The target was the BsuBI/PstI restriction endonuclease domain-containing protein, a bacterial protein from a family of enzymes that cut DNA at specific sequences. No experimental measurements were used: the structures, and every effect on binding described here, are computational predictions.

Target sequence: MVSIHLAKRRCIRLPRNDGNFLLKAVLEEFCPRFVPDGVVVYIGDGGKKFRHFDAAYLRNLGVAVEEHGKMPDVVAHFTDKNWLVLIEAVTSHGPVNPKRLTELKALFASSKAGLVFVTAFLNRRGLLKYLADIAWETEVWVADAPDHMIHFNAKRFLGPY

The binder was a 69-residue minibinder.

Starting design: MLFIINVEAYQDEETGEIRFKVSLKGKELKGVTLEELLEIFDEIFEKTSNSDEEIDAIFDSFKKHLKEQ

Here is the predicted structure of the unmutated complex.
Amino acid sequence: MVSIHLAKRRCIRLPRNDGNFLLKAVLEEFCPRFVPDGVVVYIGDGGKKFRHFDAAYLRNLGVAVEEHGKMPDVVAHFTDKNWLVLIEAVTSHGPVNPKRLTELKALFASSKAGLVFVTAFLNRRGLLKYLADIAWETEVWVADAPDHMIHFNAKRFLGPY
Amino acid sequence: MLFIINVEAYQDEETGEIRFKVSLKGKELKGVTLEELLEIFDEIFEKTSNSDEEIDAIFDSFKKHLKEQ
Repeated sequence: MVSIHLAKRRCIRLPRNDGNFLLKAVLEEFCPRFVPDGVVVYIGDGGKKFRHFDAAYLRNLGVAVEEHGKMPDVVAHFTDKNWLVLIEAVTSHGPVNPKRLTELKALFASSKAGLVFVTAFLNRRGLLKYLADIAWETEVWVADAPDHMIHFNAKRFLGPY
Repeated sequence: MLFIINVEAYQDEETGEIRFKVSLKGKELKGVTLEELLEIFDEIFEKTSNSDEEIDAIFDSFKKHLKEQ
């Protein structure tokens, strides 16, 4: 089992697999580093349901979730910047490629917060497999090098679209 | 310490091929192929902390290789 520690001393225990290891790394390593003091408002279950969803919080930011199967794996609110950080954890689905970027922009079109798009990989091998597919103006994070963020098409450093 | 690696893709005017510009800690490397980009990531990610000297050595090594092509 993999233990994932959430805010308010909540703990989620999940089966051991690459998807759940990466989800743990996103919540416990990525968020504290790149979304400091942020609020995790959504965690998908990899399917059509969810493990965590603060519906009122997202609605307050103008986002109504109608289809959980289309949501990113993790949504975190960077309160200091007023950014929604949308994270895809790539172990069974593709990265934030151009088609997925368009889809996510549509889903979050009514957001009052700026949007930041992140593709997360467990390791360099995952990144290697998908590097050519990563959308312009998005971020990449690799869990085995957690202090690094890669900004693709470096015209805009870590900011909303 | 957090590190932002900037990657910009462009089309080489002579070959028509896609090349990359990689920047970290105020240093940059141009003319990088996809295969070389992955090698640069491997070297950067191998270090727990990338000192200025380590980044200089990595980039100098690849600059020499690219210049000799």

In the modelled complex, the starting design met the target through two main elements. Its first strand ran beside the target strand holding His148 to Phe152, and binder residues Phe3, Ile5 and Val7 formed backbone-to-backbone hydrogen bonds with target residues from Asp147 to Asn153. Its first helix lay over a target helix, with binder residues Leu34, Leu38 and Phe41 against target residues Leu127, Leu128 and Leu131. Binder Asp42 formed a salt bridge with target Arg124. Near the end of the helix, binder Phe45 touched target residues Arg124, Ala145, His148 and Ile150. In the loop that followed, binder Asn50 hydrogen-bonded to target His148. At the strand's start, binder Leu2 sat against target residues Arg33, Phe34 and Asp147.

## Mutant 1: Phe45Leu

The mutation Phe45Leu, near the end of the binder's first helix, was strongly favored by the calculation and was carried forward as the running best. Phe45 had rested on target residues Arg124, Ala145, His148 and Ile150; Leu45 kept the first three and gave up Ile150. Elsewhere, binder Thr48 gained contact with target Pro146 and a backbone hydrogen bond with target Asp147, and binder Glu8 reached target Lys155, while binder Leu34 lost target Leu131. A plausible reason is that the smaller side chain stayed hydrophobic but fitted this mixed pocket with less bulk.

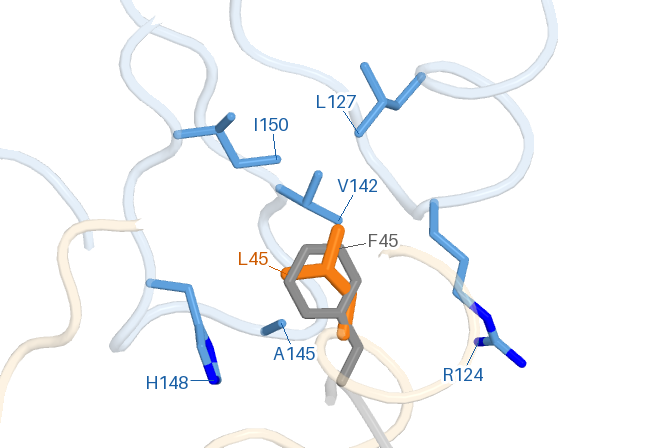
Close-up of Phe45Leu, with the old side chain in gray, the new one in orange and target residues including Arg124, Ala145, His148 and Ile150 in blue. These views use one predicted model apiece and draw its polar contacts as dashes; the text follows the consensus of the predictions, so the two can differ.

## Mutant 2: Ile4His and Ala9Gly

Together, Ile4His and Ala9Gly, both on the binder's first strand, were predicted to improve binding, and both entered the running best. Ile4 had made only slight contact with target residues Phe34, Met149 and His151. His4 lay against Phe34 and His151 and hydrogen-bonded to His151. At position 9, the change to glycine removed most of the contact with target Trp136. Several contacts from binder Glu8, Thr48 and Ser49 also disappeared, while Leu34 regained target Leu131. The polar, aromatic histidine probably suited this spot better than isoleucine, which cannot form a side-chain hydrogen bond, but the two mutations were not separated.

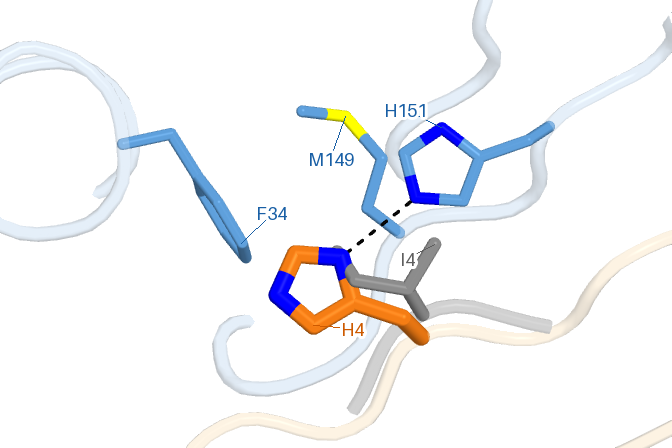
Close-up of Ile4His beside target residues Phe34, Met149 and His151.

## Mutant 3: Leu2Ile

Leu2Ile, at the start of the binder chain, was predicted to impair binding, so Leu2 stayed. Before and after the mutation, the residue touched the same three target residues: Arg33, Phe34 and Asp147. Both side chains are hydrophobic and equal in size, differing only in where they branch. The listed contacts therefore do not explain the loss.

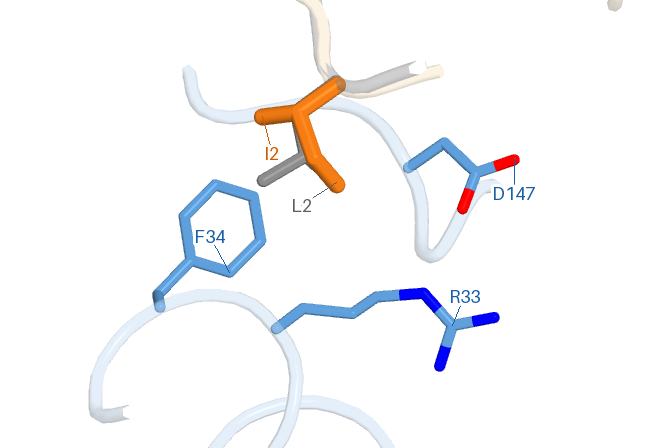
Close-up of Leu2Ile beside target residues Arg33, Phe34 and Asp147.

## Mutant 4: Leu2Ile and Leu45Pro

The pair Leu2Ile and Leu45Pro was predicted to be strongly deleterious, and neither mutation was kept. Ile2 touched target Arg33 and Phe34 but not Asp147. Pro45 only grazed target Arg124 and His148 and lost Ala145, where Leu45 had sat firmly against all three. New interactions with target Arg124 appeared, namely backbone hydrogen bonds from binder Phe41 and Ile44 and a salt bridge from Glu46, yet they did not rescue the mutant. Leu2Ile alone had cost less, which suggests that much of the additional penalty came with the proline, a residue that fits poorly within helices.

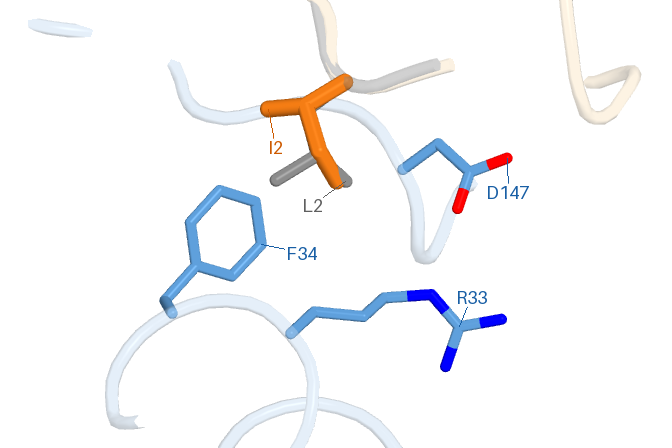
Close-up of Leu2Ile in the mutant that also carried Leu45Pro, beside target residues Arg33, Phe34 and Asp147.

## Mutant 5: Leu38Val

Leu38Val, on the binder's first helix, was predicted to be neutral, and the running best was unchanged. Leu38 had covered target Leu128 and Leu131, whereas the shorter Val38 reached only Leu128. Valine kept the hydrophobic character of the site, which may be why losing one contact made so little difference.

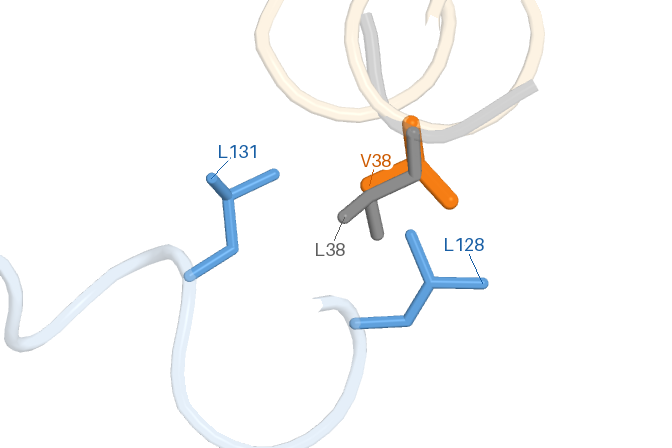
Close-up of Leu38Val beside target residues Leu128 and Leu131.

## Mutant 6: Leu45Arg

Leu45Arg was strongly disfavored by the calculation and was dropped. In place of leucine's contacts with target Arg124, Ala145 and His148, the Arg45 side chain hydrogen-bonded to the backbone of target Asp144. It also brought a positive charge close to target Arg124, itself positive. The binder's modelled position shifted, and contacts from binder Phe3, Val7 and Phe41 were lost. Repulsion between the like charges, along with the lost hydrophobic contact, probably outweighed the new hydrogen bond.

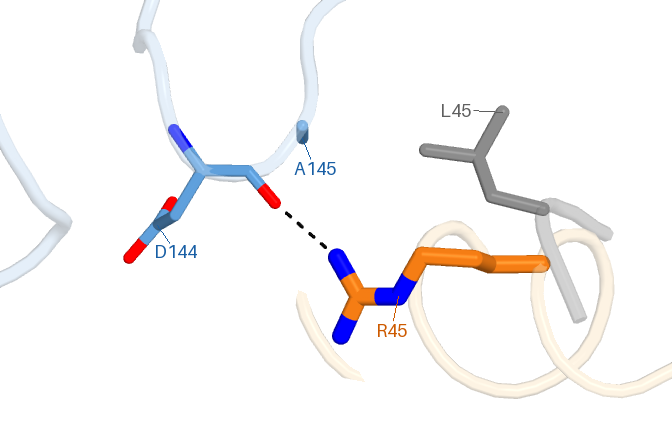
Close-up of Leu45Arg, with the old binder laid onto the new pose, beside target residues Asp144 and Ala145.

## Mutant 7: Phe41Lys

A large predicted loss of binding followed Phe41Lys, in the middle of the interface helix, and Phe41 was retained. In the running best, Phe41 touched four hydrophobic target residues: Leu127, Leu131, Ile150 and Phe152. With Lys41 the model could not place the binder reliably, so no new contacts can be described. The likely problem was a charged side chain facing a greasy surface that offered it no partner.

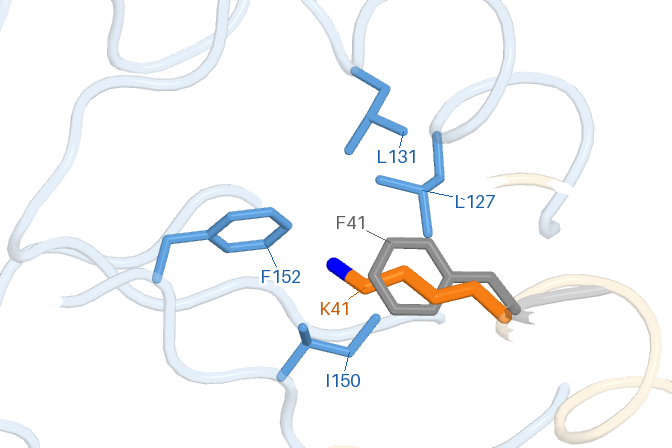
Close-up of Phe41Lys, with the variant laid onto the earlier design's pose, beside target residues Leu127, Leu131, Ile150 and Phe152.

## Mutant 8: Val7Gln and Leu45Gln

Val7Gln and Leu45Gln, made together, were predicted to be strongly deleterious, and the running best stood. Val7 had rested on target Trp136 and Phe152 while its backbone bonded with target His151 and Asn153; Leu45 had covered target Arg124, Ala145 and His148. The mutant gave no trustworthy placement. Exchanging two hydrophobic side chains for polar ones probably weakened both the strand and helix contacts, but the share of each mutation is unknown.

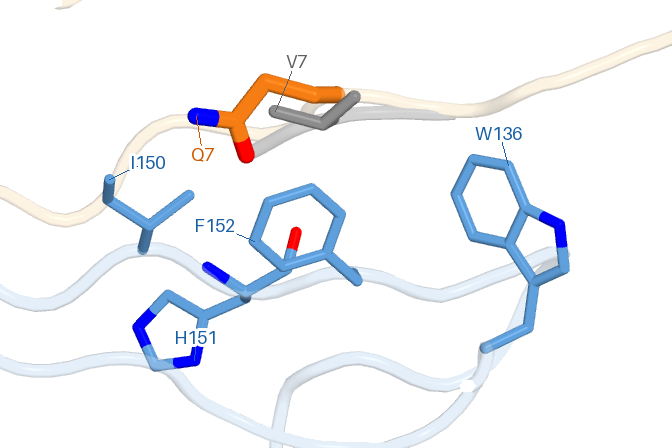
Close-up of Val7Gln, with the variant laid onto the earlier design's pose, beside target residues Trp136, Ile150, His151 and Phe152.

## Mutant 9: Phe3Met and Leu38Phe

The combination of Phe3Met on the strand and Leu38Phe on the helix was predicted to be neutral, and neither was carried forward. Met3 kept the backbone hydrogen bonds with target Asp147 and Met149 and the contact with His148, but its side chain no longer touched Asp147. Phe38 rested on target Leu128 and Leu131, as Leu38 had. All the side chains involved are hydrophobic, which fits the small net change, although one mutation could have masked the other.

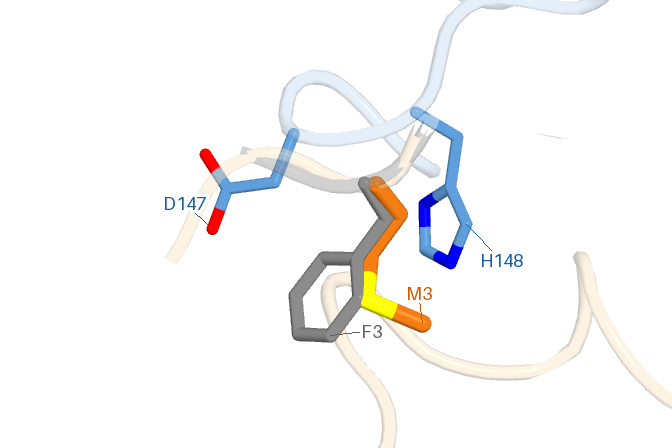
Close-up of Phe3Met beside target residues Asp147 and His148.

## Mutant 10: Phe3Leu

Phe3Leu was predicted to impair binding severely, and Phe3 remained in the running best. Leu3 preserved the backbone hydrogen bonds with target Asp147 and Met149 and the contact with His148, losing only the side-chain contact with Asp147. Binder Glu8 gained target Ala154. Met3 had shown the same contacts in a neutral pair, so these contacts do not account for so large a loss.

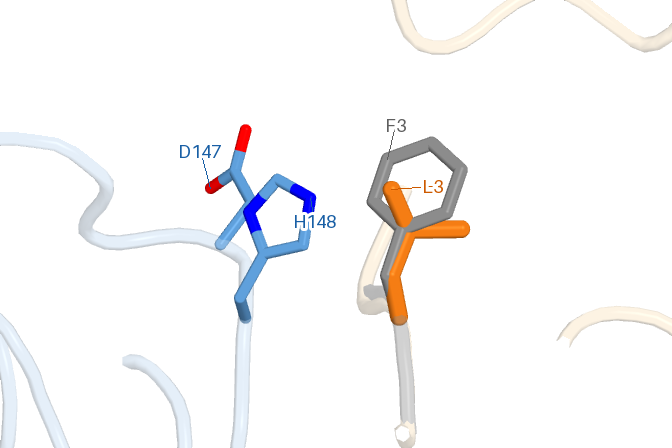
Close-up of Phe3Leu beside target residues Asp147 and His148.

## Mutant 11: Leu38Arg

Leu38Arg was favored by the calculation and became part of the running best. Arg38 still lay along target Leu128 and Leu131, as leucine had, and its side chain added a hydrogen bond to the backbone of Leu128. Arginine's long side chain can combine nonpolar contact with a polar tip, a likely advantage here over the purely hydrophobic residues.

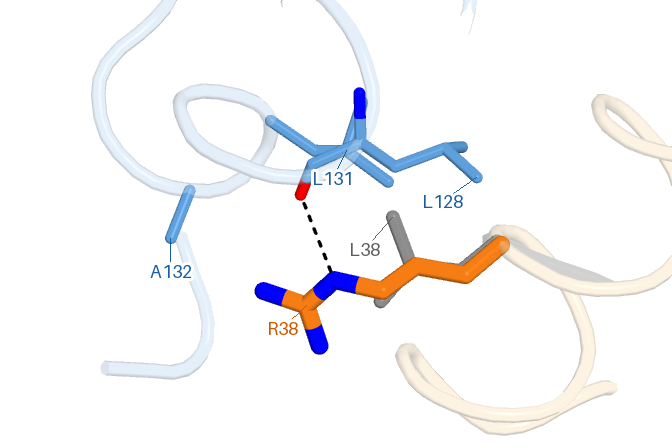
Close-up of Leu38Arg beside target residues Leu128, Leu131 and Ala132.

## Mutant 12: Asn6Gln and Thr48Tyr

Asn6Gln on the strand and Thr48Tyr in the loop after the helix were together predicted to be neutral, so neither was adopted. Gln6 kept contact with target His151 and added a hydrogen bond to target Asn153. Tyr48 hydrogen-bonded to target Arg33 and rested on Pro146 and Asp147, where Thr48 had made only slight contact with Asp147 and His148. Binder Ser49 also gained interactions with Asp147. Why so many added contacts brought no predicted gain is not evident from the model.

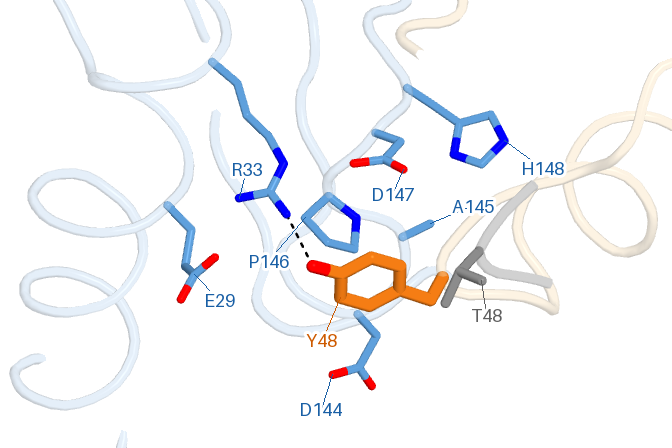
Close-up of Thr48Tyr beside target residues including Arg33, Pro146, Asp147 and His148.

## Mutant 13: Glu8Asp and Gly9Tyr

Glu8Asp and Gly9Tyr, neighbors at the end of the binder's first strand, were predicted to be neutral as a pair, and the running best did not change. Asp8 touched target Ala154, and Tyr9 lay against target Trp136, which Gly9 had only brushed. Binder His4 and Thr48 gained target Phe157 and Pro146, respectively. An aromatic tyrosine is a natural neighbor for tryptophan, yet the extra contact appeared to add little.

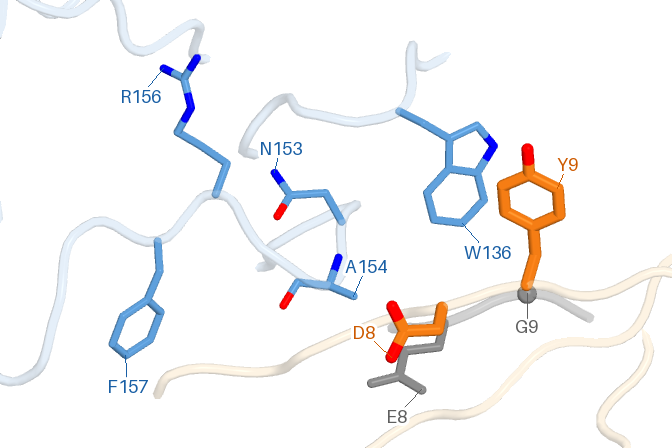
Close-up of Glu8Asp and Gly9Tyr beside target residues including Trp136, Asn153, Ala154 and Phe157.

## Mutant 14: Leu45Thr

Leu45Thr was predicted to be strongly deleterious, and Leu45 was kept. Thr45 held only target Ala145, losing Arg124 and His148, and binder Val7 lost target Phe152. Threonine is smaller and more polar than leucine, so it probably filled this site poorly.

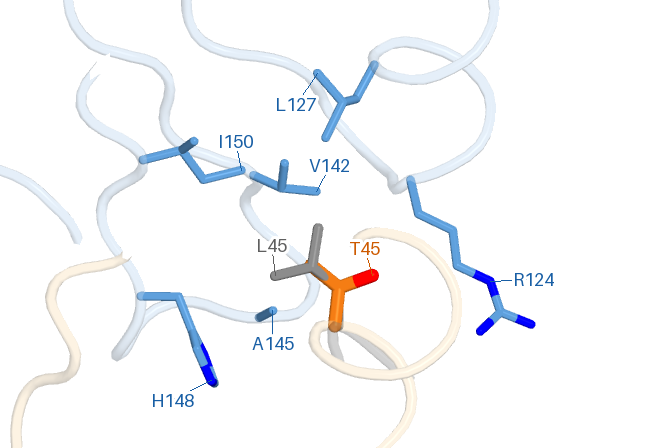
Close-up of Leu45Thr beside target residues including Arg124, Ala145, His148 and Ile150.

## Mutant 15: Gly9Gln

Gly9Gln was predicted to be neutral and was not carried forward. Gln9 rested on target Trp136, but binder Val7 lost its contact with target Phe152. The gain and the loss may have offset each other.

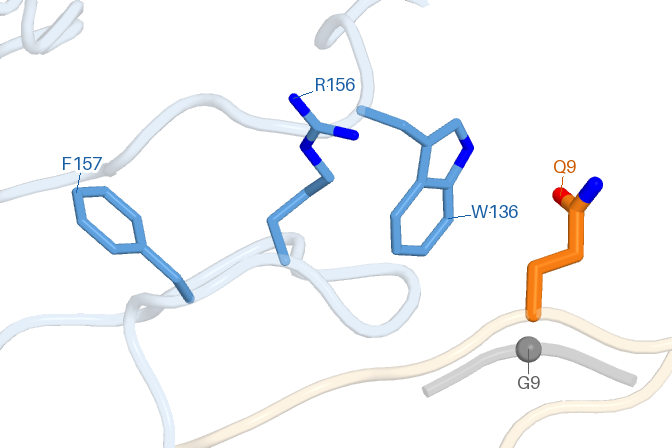
Close-up of Gly9Gln beside target residues Trp136, Arg156 and Phe157.

## Mutant 16: Glu46Ala and Thr48Pro

The paired mutations Glu46Ala and Thr48Pro, just after the binder's first helix, were predicted to be beneficial, and both joined the running best. Ala46 gave up most of Glu46's contact with target Arg124. Pro48 sat against target Pro146 and formed a backbone hydrogen bond with target Asp147, and Ser49 again gained interactions with Asp147. Because an opposite charge near Arg124 was lost, the benefit more likely arose around the proline, but the pair was never split.

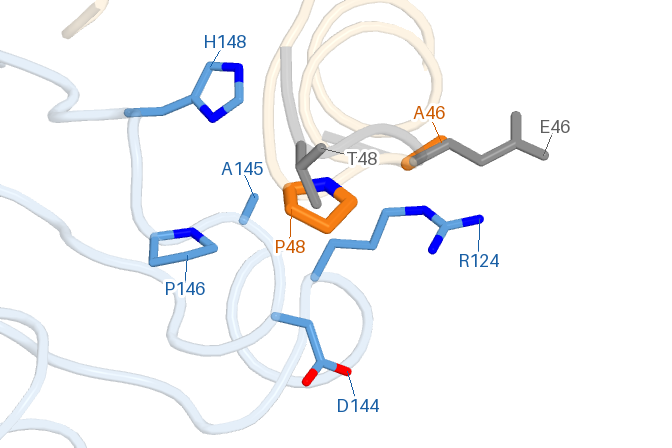
Close-up of Thr48Pro and Glu46Ala beside target residues including Arg124, Ala145, Pro146 and His148.

## Mutant 17: Phe3Tyr and Ile18Phe

Phe3Tyr and Ile18Phe, on the binder's first and second strands, were together predicted to be neutral, and neither was adopted. Tyr3 retained the backbone hydrogen bonds with target Asp147 and Met149 and the contact with His148, but lost its side-chain contact with Asp147. Phe18 met target Trp136, where Ile18 had no steady contact. Tyrosine preserved the aromatic ring at position 3, which may have limited any cost.

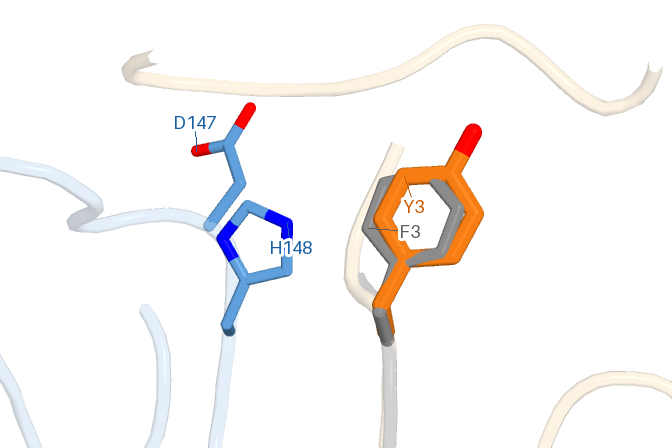
Close-up of Phe3Tyr beside target residues Asp147 and His148.

## The best design

The overall best was the running best left by Glu46Ala and Thr48Pro. It carried six mutations relative to the start: Ile4His, Ala9Gly, Leu38Arg, Phe45Leu, Glu46Ala and Thr48Pro. It was predicted to bind far better than the starting design, with a confidently modelled interface.

Best design: MLFHINVEGYQDEETGEIRFKVSLKGKELKGVTLEELREIFDEILAKPSNSDEEIDAIFDSFKKHLKEQ

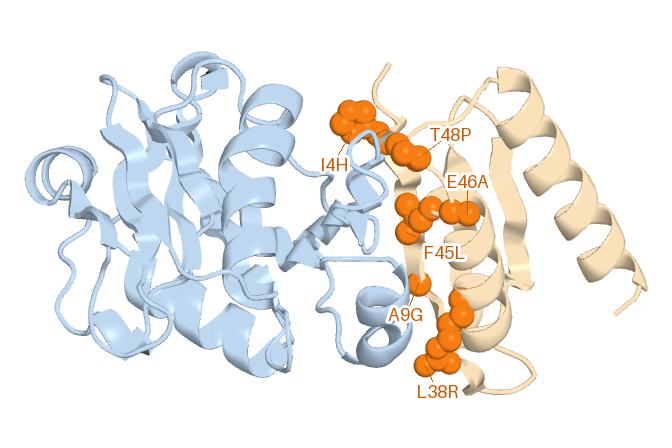
The whole final complex, with the target in pale blue, the binder in pale orange and the side chains that differ from the start as orange spheres.

## What this target wants from a binder

The predictions favor a binder strand paired with target residues Asp147 to Asn153 and a helix laid over target Leu127, Leu128 and Leu131. On the helix, position 41 calls for a large hydrophobic side chain; phenylalanine served, and lysine was strongly disfavored. Position 45 favors leucine: phenylalanine was much worse, as were arginine and threonine alone, and proline and glutamine in pairs. Position 38 is more forgiving, accepting valine, and phenylalanine in a pair, but arginine did best. Asp42 kept its salt bridge with target Arg124 and was never varied.

On the strand, leucine is preferred to isoleucine at position 2. Phenylalanine is the safest choice at position 3, since leucine was costly, while methionine and tyrosine were neutral only alongside other mutations. Histidine at position 4 is promising, though it arrived with Ala9Gly. Valine at position 7 suits its hydrophobic neighbors, but its replacement was tested only together with a change at position 45. Position 9 tolerated glycine, glutamine and, in a pair, tyrosine, so added contact with target Trp136 seems to matter little. In the loop, proline at position 48 looks favorable next to target Pro146, with the credit still shared with Glu46Ala.

The predictions advise against positive charge near target Arg124 and against polar or charged side chains facing the hydrophobic patch. They also caution against counting contacts alone, because several mutants gained contacts without any predicted benefit.